Client: The binder covers a surface of exposed aromatic rings, hydrophobic patches and scattered charges on the regulator of nucleoside diphosphate kinase from Sunxiuqinia elliptica.

The target sequence is: MLISTIDFDKITQQLRTIEQTYYTKFEFINMLREKLGKAQKVPPQEIPSDVVTMNSVVQLKQVNTTTVLNMKLVYPEWENIREHKLSIFSALGIAVFLSRIGDEVTYSTWKKDNQIKILDIPFQPEANGHFTVKTA

The starting 75-residue minibinder is: MNYEEKFGFKNAEKVNIKYDGDDITVYLERIKNEDGSEIYRAVAFVDGKAFLFYFSPEDDDVEEYVKEYLELQDL

Computed backbone of the complex, before any changes:
């Protein structure tokens, strides 16, 4: 798995802020920190175009269905599920993050286990020359 | 000790929701984004577990928004 240094640094900063703000440990923290720990850090210019990055638009479906969903993977303050903007601080958001086109990904909520397929990345910031969060 | 004291909430608004056989308690705080806009930061408790999410204060149908959020997680 490959992560840009920009995405790694910003996600890590936001995790520290949440952990300093709340006494409780949220369910997503362990999932996200595990994924960050497995990923190799690279400059944003070296991210392959088939990797889901922060601010990417992702096309996916539940395995064994034909219904397709497009969503944008965003930092938490930009979350709006009615605009199809899903935060990295969620089970589904973490599941799609750093996945590649064609991957089948399993993830669990408190309710059930899910399996999704990454169909396409209609927009990836890095593939479009956007190498900083502040320029987007 | 209540959740507000244990979890560090200040002026949190509390909403109780029934979703798919579960009782969910949601605490809402208004915070400012980096651009100065307001957003709700929500902490939901169900079965002793804590979840964090965000949405616009302009969404006055909080219970329906939370249900939509949870449904999205399970496609």
């Amino acid at each position: 798995m490959l992560i840009s240094t920009i995405d790694f640094d910003k996600i890590t900063q936001q995790l520290r802020t949440i952990e300093q703000t709340y006494y409780t440990k949220f369910e997503f923290i362990n999932m996200l920190r595990e994924k960050l720990g497995k990923a190799q850090k690279v400059p944003p210019q070296e991210i392959p175009s088939d990797v889901v990055t922060m601010n990417s638009v992702v096309q996916l479906k539940q395995v064994n269905t034909t219904t397709v969903l497009n969503m944008k993977l965003v930092y938490p303050e930009w979350e709006n599920i009615r605009e199809h903007k899903l935060s990295i601080f969620s089970a589904l958001g973490i599941a799609v993050f750093l996945s590649r086109i064609g991957d089948e990904v399993t993830y669990s909520t408190w309710k059930k286990d899910n399996q999704i397929k990454i169909l396409d990345i209609p927009f990836q910031p890095e593939a479009n020359g956007h190498f900083t969060v502040k320029t987007a | 000790m209540n959740y507000e004291e244990k979890f560090g909430f200040k002026n949190a608004e509390k909403v109780n929701i029934k979703y798919d056989g579960d009782d969910i308690t949601v605490y809402l705080e208004r915070i400012k984004n980096e651009d100065g806009s307001e957003i709700y930061r929500a902490v939901a408790f169900v079965d002793g577990k804590a979840f964090l999410f965000y949405f616009s204060p302009e969404d006055d149908d909080v219970e329906e928004y939370v249900k939509e959020y949870l449904e999205l997680q399970d496609l």

Consultant: All the structures and outcomes here are computed predictions, untested by experiment.

Client: Binder D22 hydrogen-bonds to target W110 and forms a salt bridge with target K111. Does D22->E lose or gain affinity?

Consultant: Neither, by prediction, so the start remains the running best. The glutamate rests against target W110, perhaps offsetting the lost polar contacts.

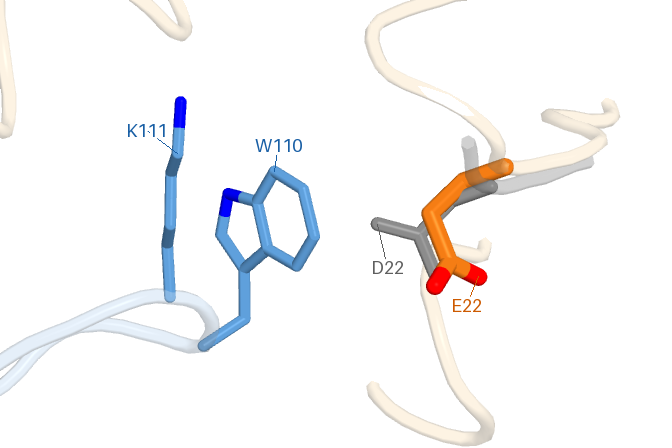
D22->E near target W110 and K111, with the old side chain gray, the new one orange and target residues blue. Dashes in these pictures mark polar contacts in a single prediction; a bond that most other predictions lack is treated as absent in the text.

Client: Binder F51 touches target E27 and W110, while binder Q73 hydrogen-bonds to target A91, L92 and Y107. Is a candidate with F51->A and Q73->V stronger or weaker?

Consultant: It is predicted to bind equivalently and is set aside. Alanine only grazes target F26, and valine keeps the backbone bond to target Y107. The substitutions could mask each other's effects.

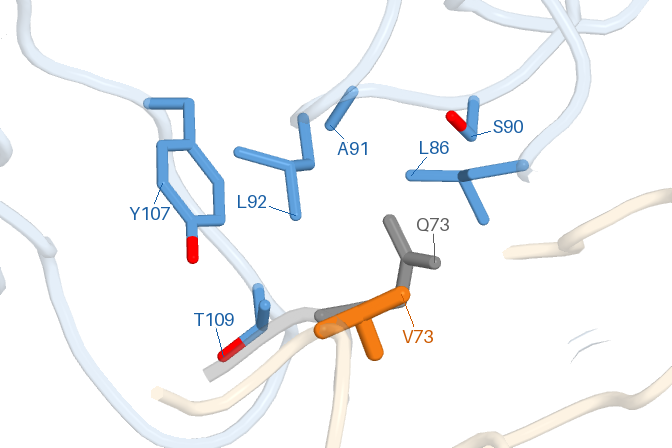
Q73->V near target A91, L92 and Y107.

Client: Binder F55 grazes target E79; binder Y65 lies against target I81 and R82, hydrogen-bonding to the former's backbone. Is F55->E with Y65->E an upgrade?

Consultant: No, a predicted downgrade. Binder E55 has no lasting contact, and E65 hardly reaches the tyrosine's partners. Losing either ring could be responsible.

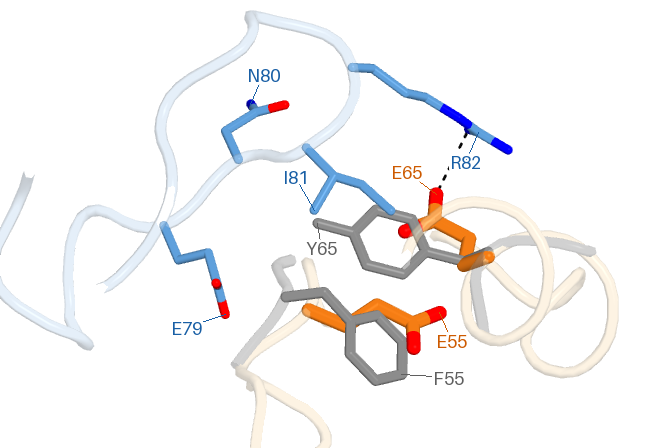
F55->E and Y65->E near target E79, I81 and R82.

Client: Binder K49 touches target E27, and binder Y69 touches target I81. Is the target held less tightly after K49->R and Y69->V?

Consultant: No, about equally tightly in the model, so neither is kept. Arginine forms a salt bridge with target E27 and valine still meets target I81, but losses elsewhere may cancel any benefit.

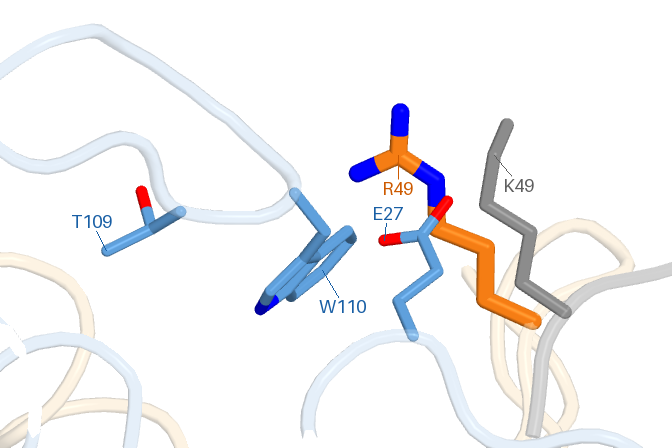
K49->R near target E27 and W110.

Client: Binder V46 sits against target W110. What is the net effect of V46->L?

Consultant: Essentially none is predicted, and valine stays. Leucine meets the same ring, so its extra bulk seems to add little.

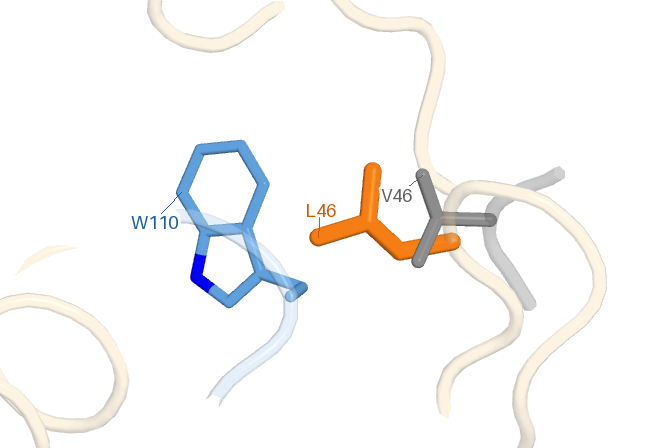
V46->L beside target W110.

Client: Would Q73->L make the binder better? That glutamine, in the second helix, bonds to the backbone of target A91 and L92.

Consultant: Probably, yes; the prediction makes this the running best. Leucine gives up those bonds but keeps its backbone bond to target Y107. It may suit the hydrophobic surroundings better, though its contacts don't establish that.

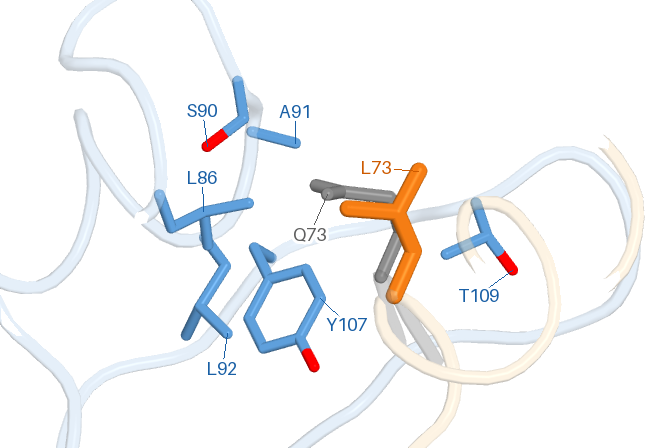
Q73->L near target L86, L92 and Y107.

Client: Binder E29 hydrogen-bonds to target Y22, and binder L73 has that backbone bond. Does E29->I with L73->M lose or gain affinity?

Consultant: It loses a great deal of predicted affinity. Methionine reaches target L86 and L92, but binder I29 makes no steady contact, and binder R41 also loses its bond to target Y22. That broken network is a plausible cause, though neither substitution is isolated.

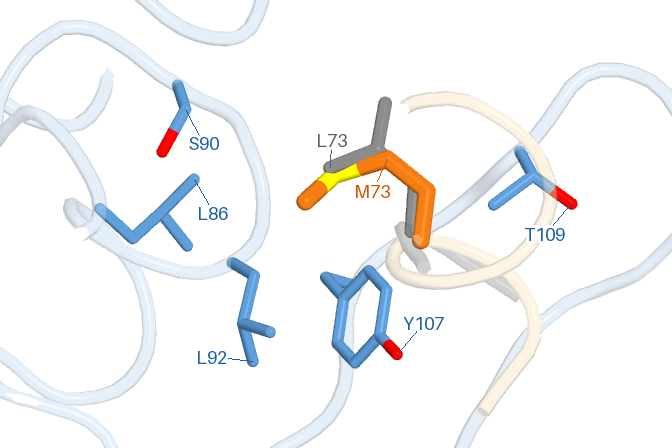
L73->M near target L86, L92 and Y107.

Client: Binder E68 forms a salt bridge with target R82. Does E68->K give a stronger binder or a weaker one?

Consultant: A weaker one, by prediction. Lysine merely brushes target I81, and probably replaces attraction to the arginine with repulsion.

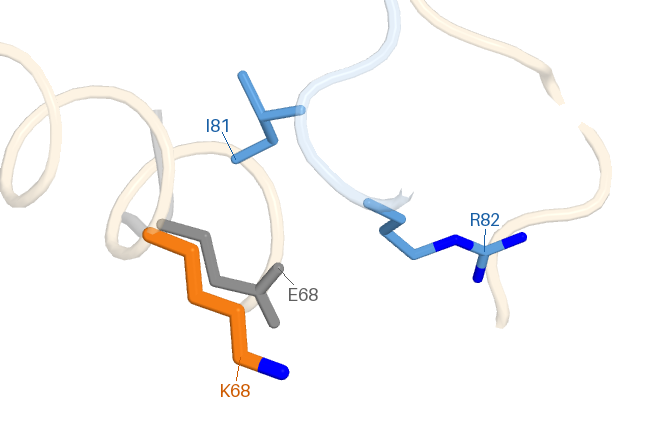
E68->K near target I81 and R82.

Client: In the binder's first helix, F7 now contacts target Y22, T24 and F26, with a backbone bond to target Y23. Is F7->I an upgrade?

Consultant: No, a computed downgrade. Isoleucine makes only a backbone bond to target T24, suggesting that a branched chain cannot replace the flat ring.

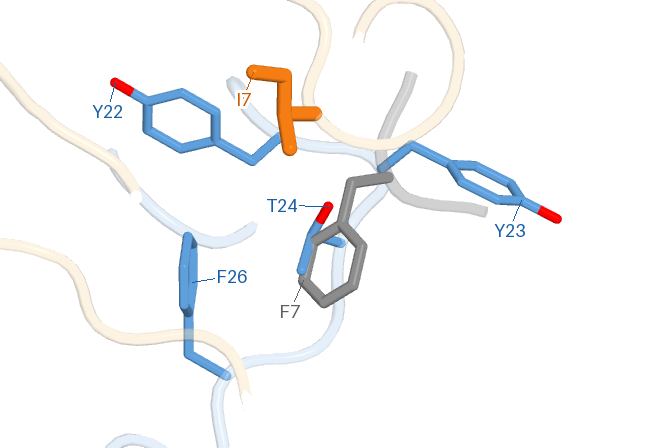
F7->I near target Y22, Y23, T24 and F26.

Client: Binder E5 has no steady contact, while F7 occupies that aromatic patch. Is the target held less tightly after E5->K and F7->Y?

Consultant: No, more tightly in the model, and both enter the running best. Tyrosine retains target Y23, T24 and F26 as partners, while lysine grazes target Y23. The contacts don't reveal which substitution helps.

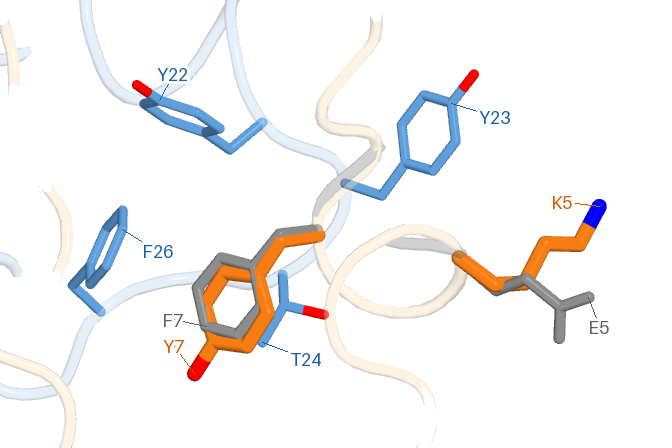
E5->K and F7->Y near target Y23, T24 and F26.

Client: Besides K5's light touch, the binder has K6 lying against target T24 with a backbone bond. What is the net effect of K5->H and K6->R?

Consultant: A net loss in predicted binding. Histidine makes no lasting contact, arginine shifts to target Y23, and binder Y7 loses its hold on target Y23 and F26. The helix may be seated less well.

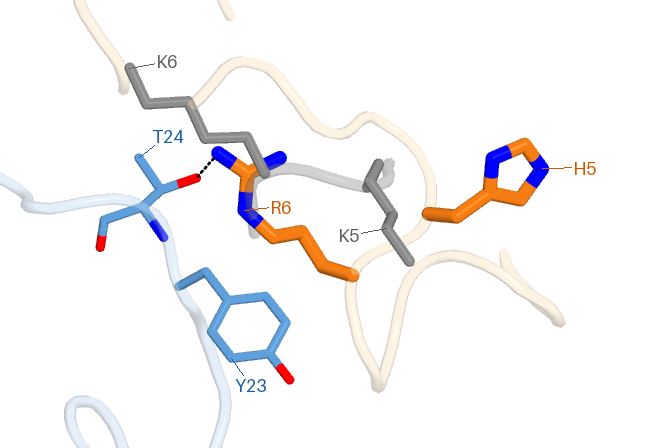
K5->H and K6->R near target Y23 and T24, with the old binder laid onto the new pose.

Client: Would Y7->S, replacing the ring against target T24 and F26, make the binder better?

Consultant: Probably not; the prediction looks worse. Serine touches only target Y22, and binder K6 releases target T24. As with isoleucine, the missing aromatic ring is the likely reason.

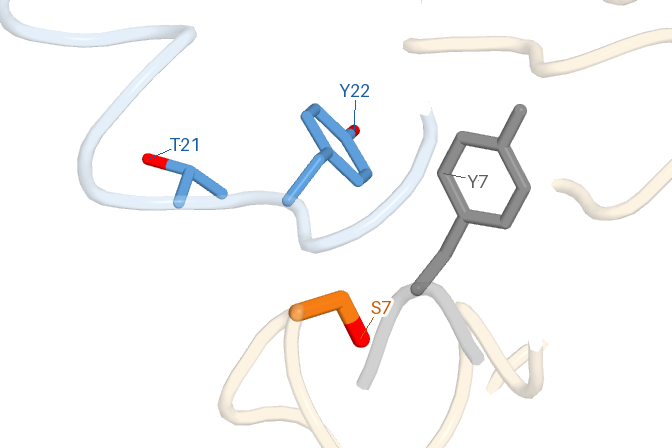
Y7->S near target T21 and Y22, with the old binder laid onto the new pose.

Client: Binder V46 meets target W110, and binder E68 pairs with target R82. Does V46->I with E68->I lose or gain affinity?

Consultant: It loses predicted affinity. The isoleucines touch target W110 and I81, respectively. Although binder E64 takes up target R82, the result fits a preference for acid at 68; a cost at 46 remains possible.

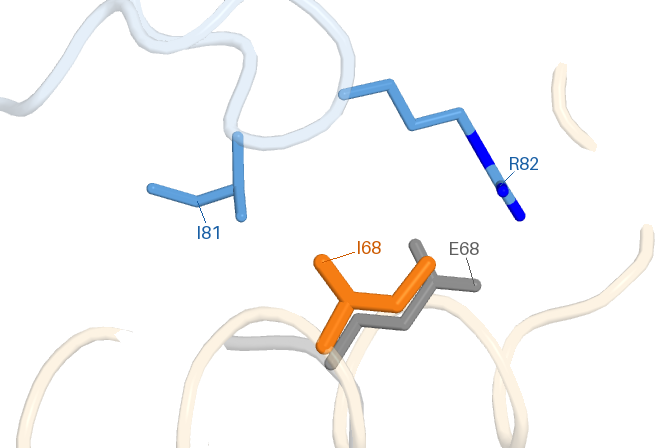
E68->I near target I81 and R82.

Client: Binder F51, on the fourth strand, rests on target W110; binder loop residue S56 has no steady partner. Is a candidate with F51->Y and S56->P stronger or weaker?

Consultant: Stronger, by prediction, and it becomes the running best. Tyrosine keeps the packing and adds a hydrogen bond to target W110's backbone. Proline meets target N80 and may stiffen the loop. Either could contribute.

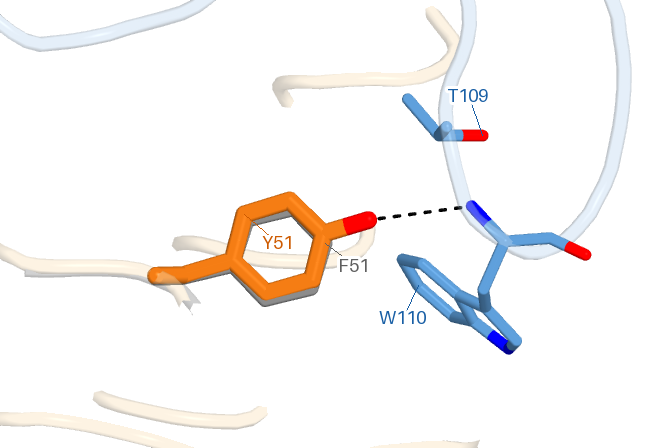
F51->Y near target T109 and W110.

Client: Binder loop residue D35 has no lasting contact. Is D35->A an upgrade?

Consultant: No, a sideways move in the model, so the running best stands. Alanine skims target W78, apparently too lightly to matter.

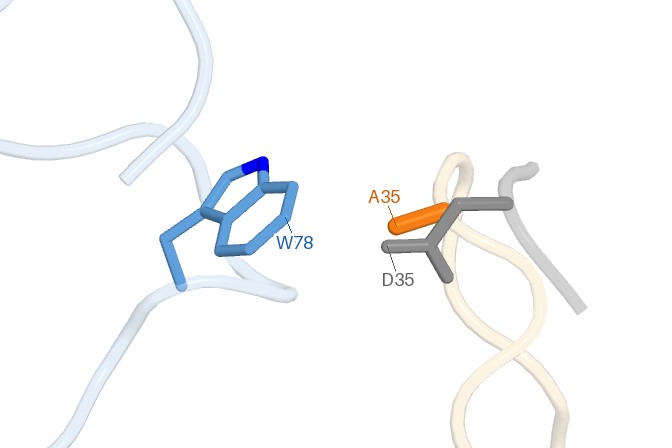
D35->A beside target W78.

Client: Suppose D35->A comes with F55->G, removing a ring that only grazes target E79. Is the target held less tightly?

Consultant: Yes, far less tightly, by prediction. Alanine brushes target W78 and glycine target E79. Since D35->A alone is neutral, glycine is the likely cause, perhaps destabilizing the binder's fourth strand.

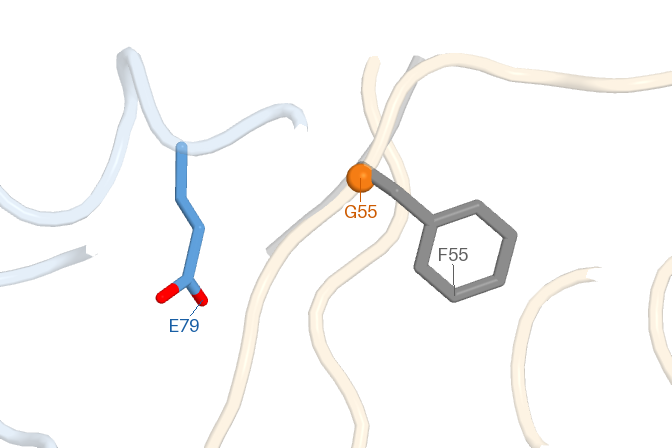
F55->G beside target E79.

Client: Binder A50 sits against target F26, and binder D59 pairs with target R82. What is the net effect of A50->W and D59->E?

Consultant: A large predicted loss. Glutamate keeps the salt bridge and tryptophan touches target T24 and F26, but binder K6 and Y7 lose their backbone bonds to the target. Crowding by tryptophan is plausible, though not isolated.

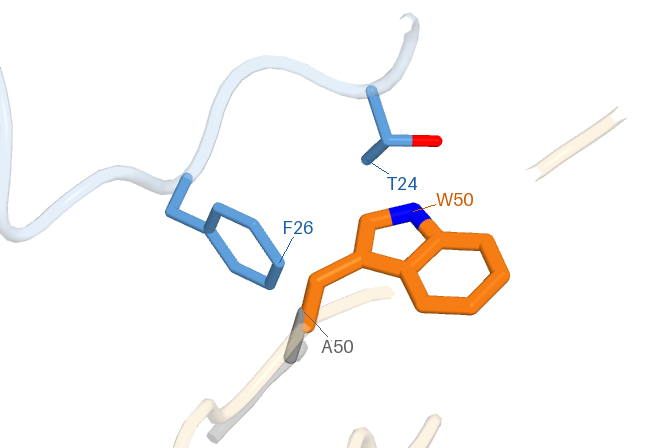
A50->W near target T24 and F26.

Client: Binder D74 hydrogen-bonds to target T109 and N114 and touches target K112. Would D74->N, with D35->A at the uncontacted loop position, make the binder better?

Consultant: Probably, yes; predicted binding improves, and both join the running best. Alanine again skims target W78. Asparagine keeps target T109, packs against target W110 and K111, and makes a backbone bond to target K112. Given alanine's neutrality alone, the uncharged amide probably drives the gain, perhaps being easier to bury.

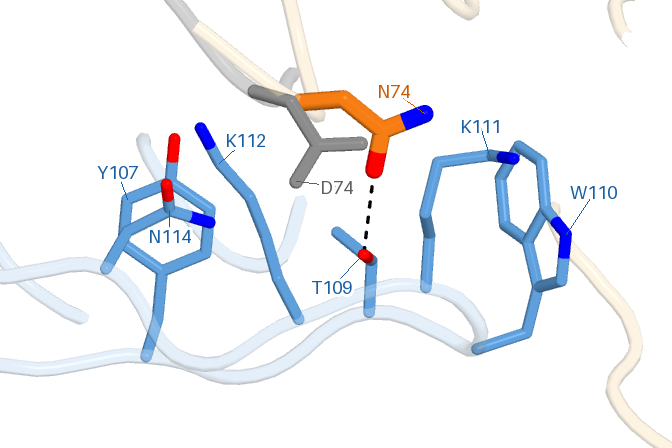
D74->N near target T109, W110, K111 and K112.

Client: Binder Y54 lies on target P76 and E77, with a backbone bond to target E79. Binder L75 touches target L69 and I116. Does Y54->K with L75->E lose or gain affinity?

Consultant: It loses heavily in the prediction, with no reliable bound arrangement from which to read contacts. Putting charges at two packing positions is a likely cause, but their shares are unknown.

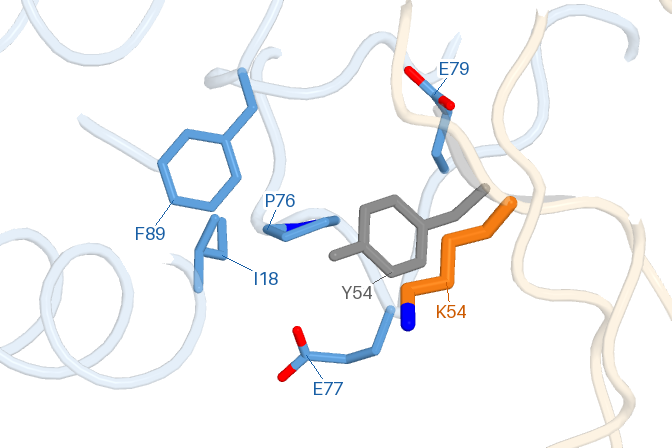
Y54->K near target P76, E77 and E79.

Client: Which candidate is best overall?

Consultant: The one carrying E5->K, F7->Y, D35->A, F51->Y, S56->P, Q73->L and D74->N. It is predicted to bind far better than the start, with a confidently modelled interface.

Its sequence is: MNYEKKYGFKNAEKVNIKYDGDDITVYLERIKNEAGSEIYRAVAFVDGKAYLFYFPPEDDDVEEYVKEYLELLNL

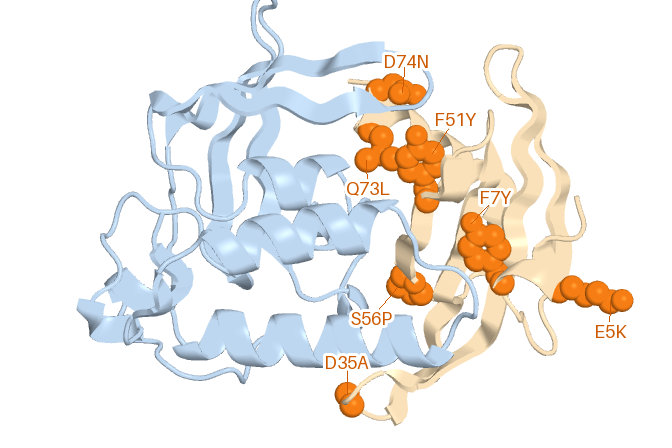
The final complex, with the target pale blue, the binder pale orange and side chains that differ from the start as orange spheres.

Client: What does this target want from a binder?

Consultant: The predictions favor an aromatic ring at binder position 7 and a small residue at 50, both beside target F26. Around target W110, they favor a design with tyrosine at binder 51, valine or leucine at 46 and a neutral amide at 74, with leucine next door at 73. They also favor keeping binder E68 opposite target R82. Less certainly, because the evidence comes from paired substitutions, binder E29 should keep its bond to target Y22, and binder Y54, Y65 and L75 their packing.

Avoid non-aromatic residues at binder 7, charge reversal at 68 and, probably, bulk at 50 or charges at those packing positions. Preserve binder F55 too: a residue that hardly meets the target may still support the fold that does.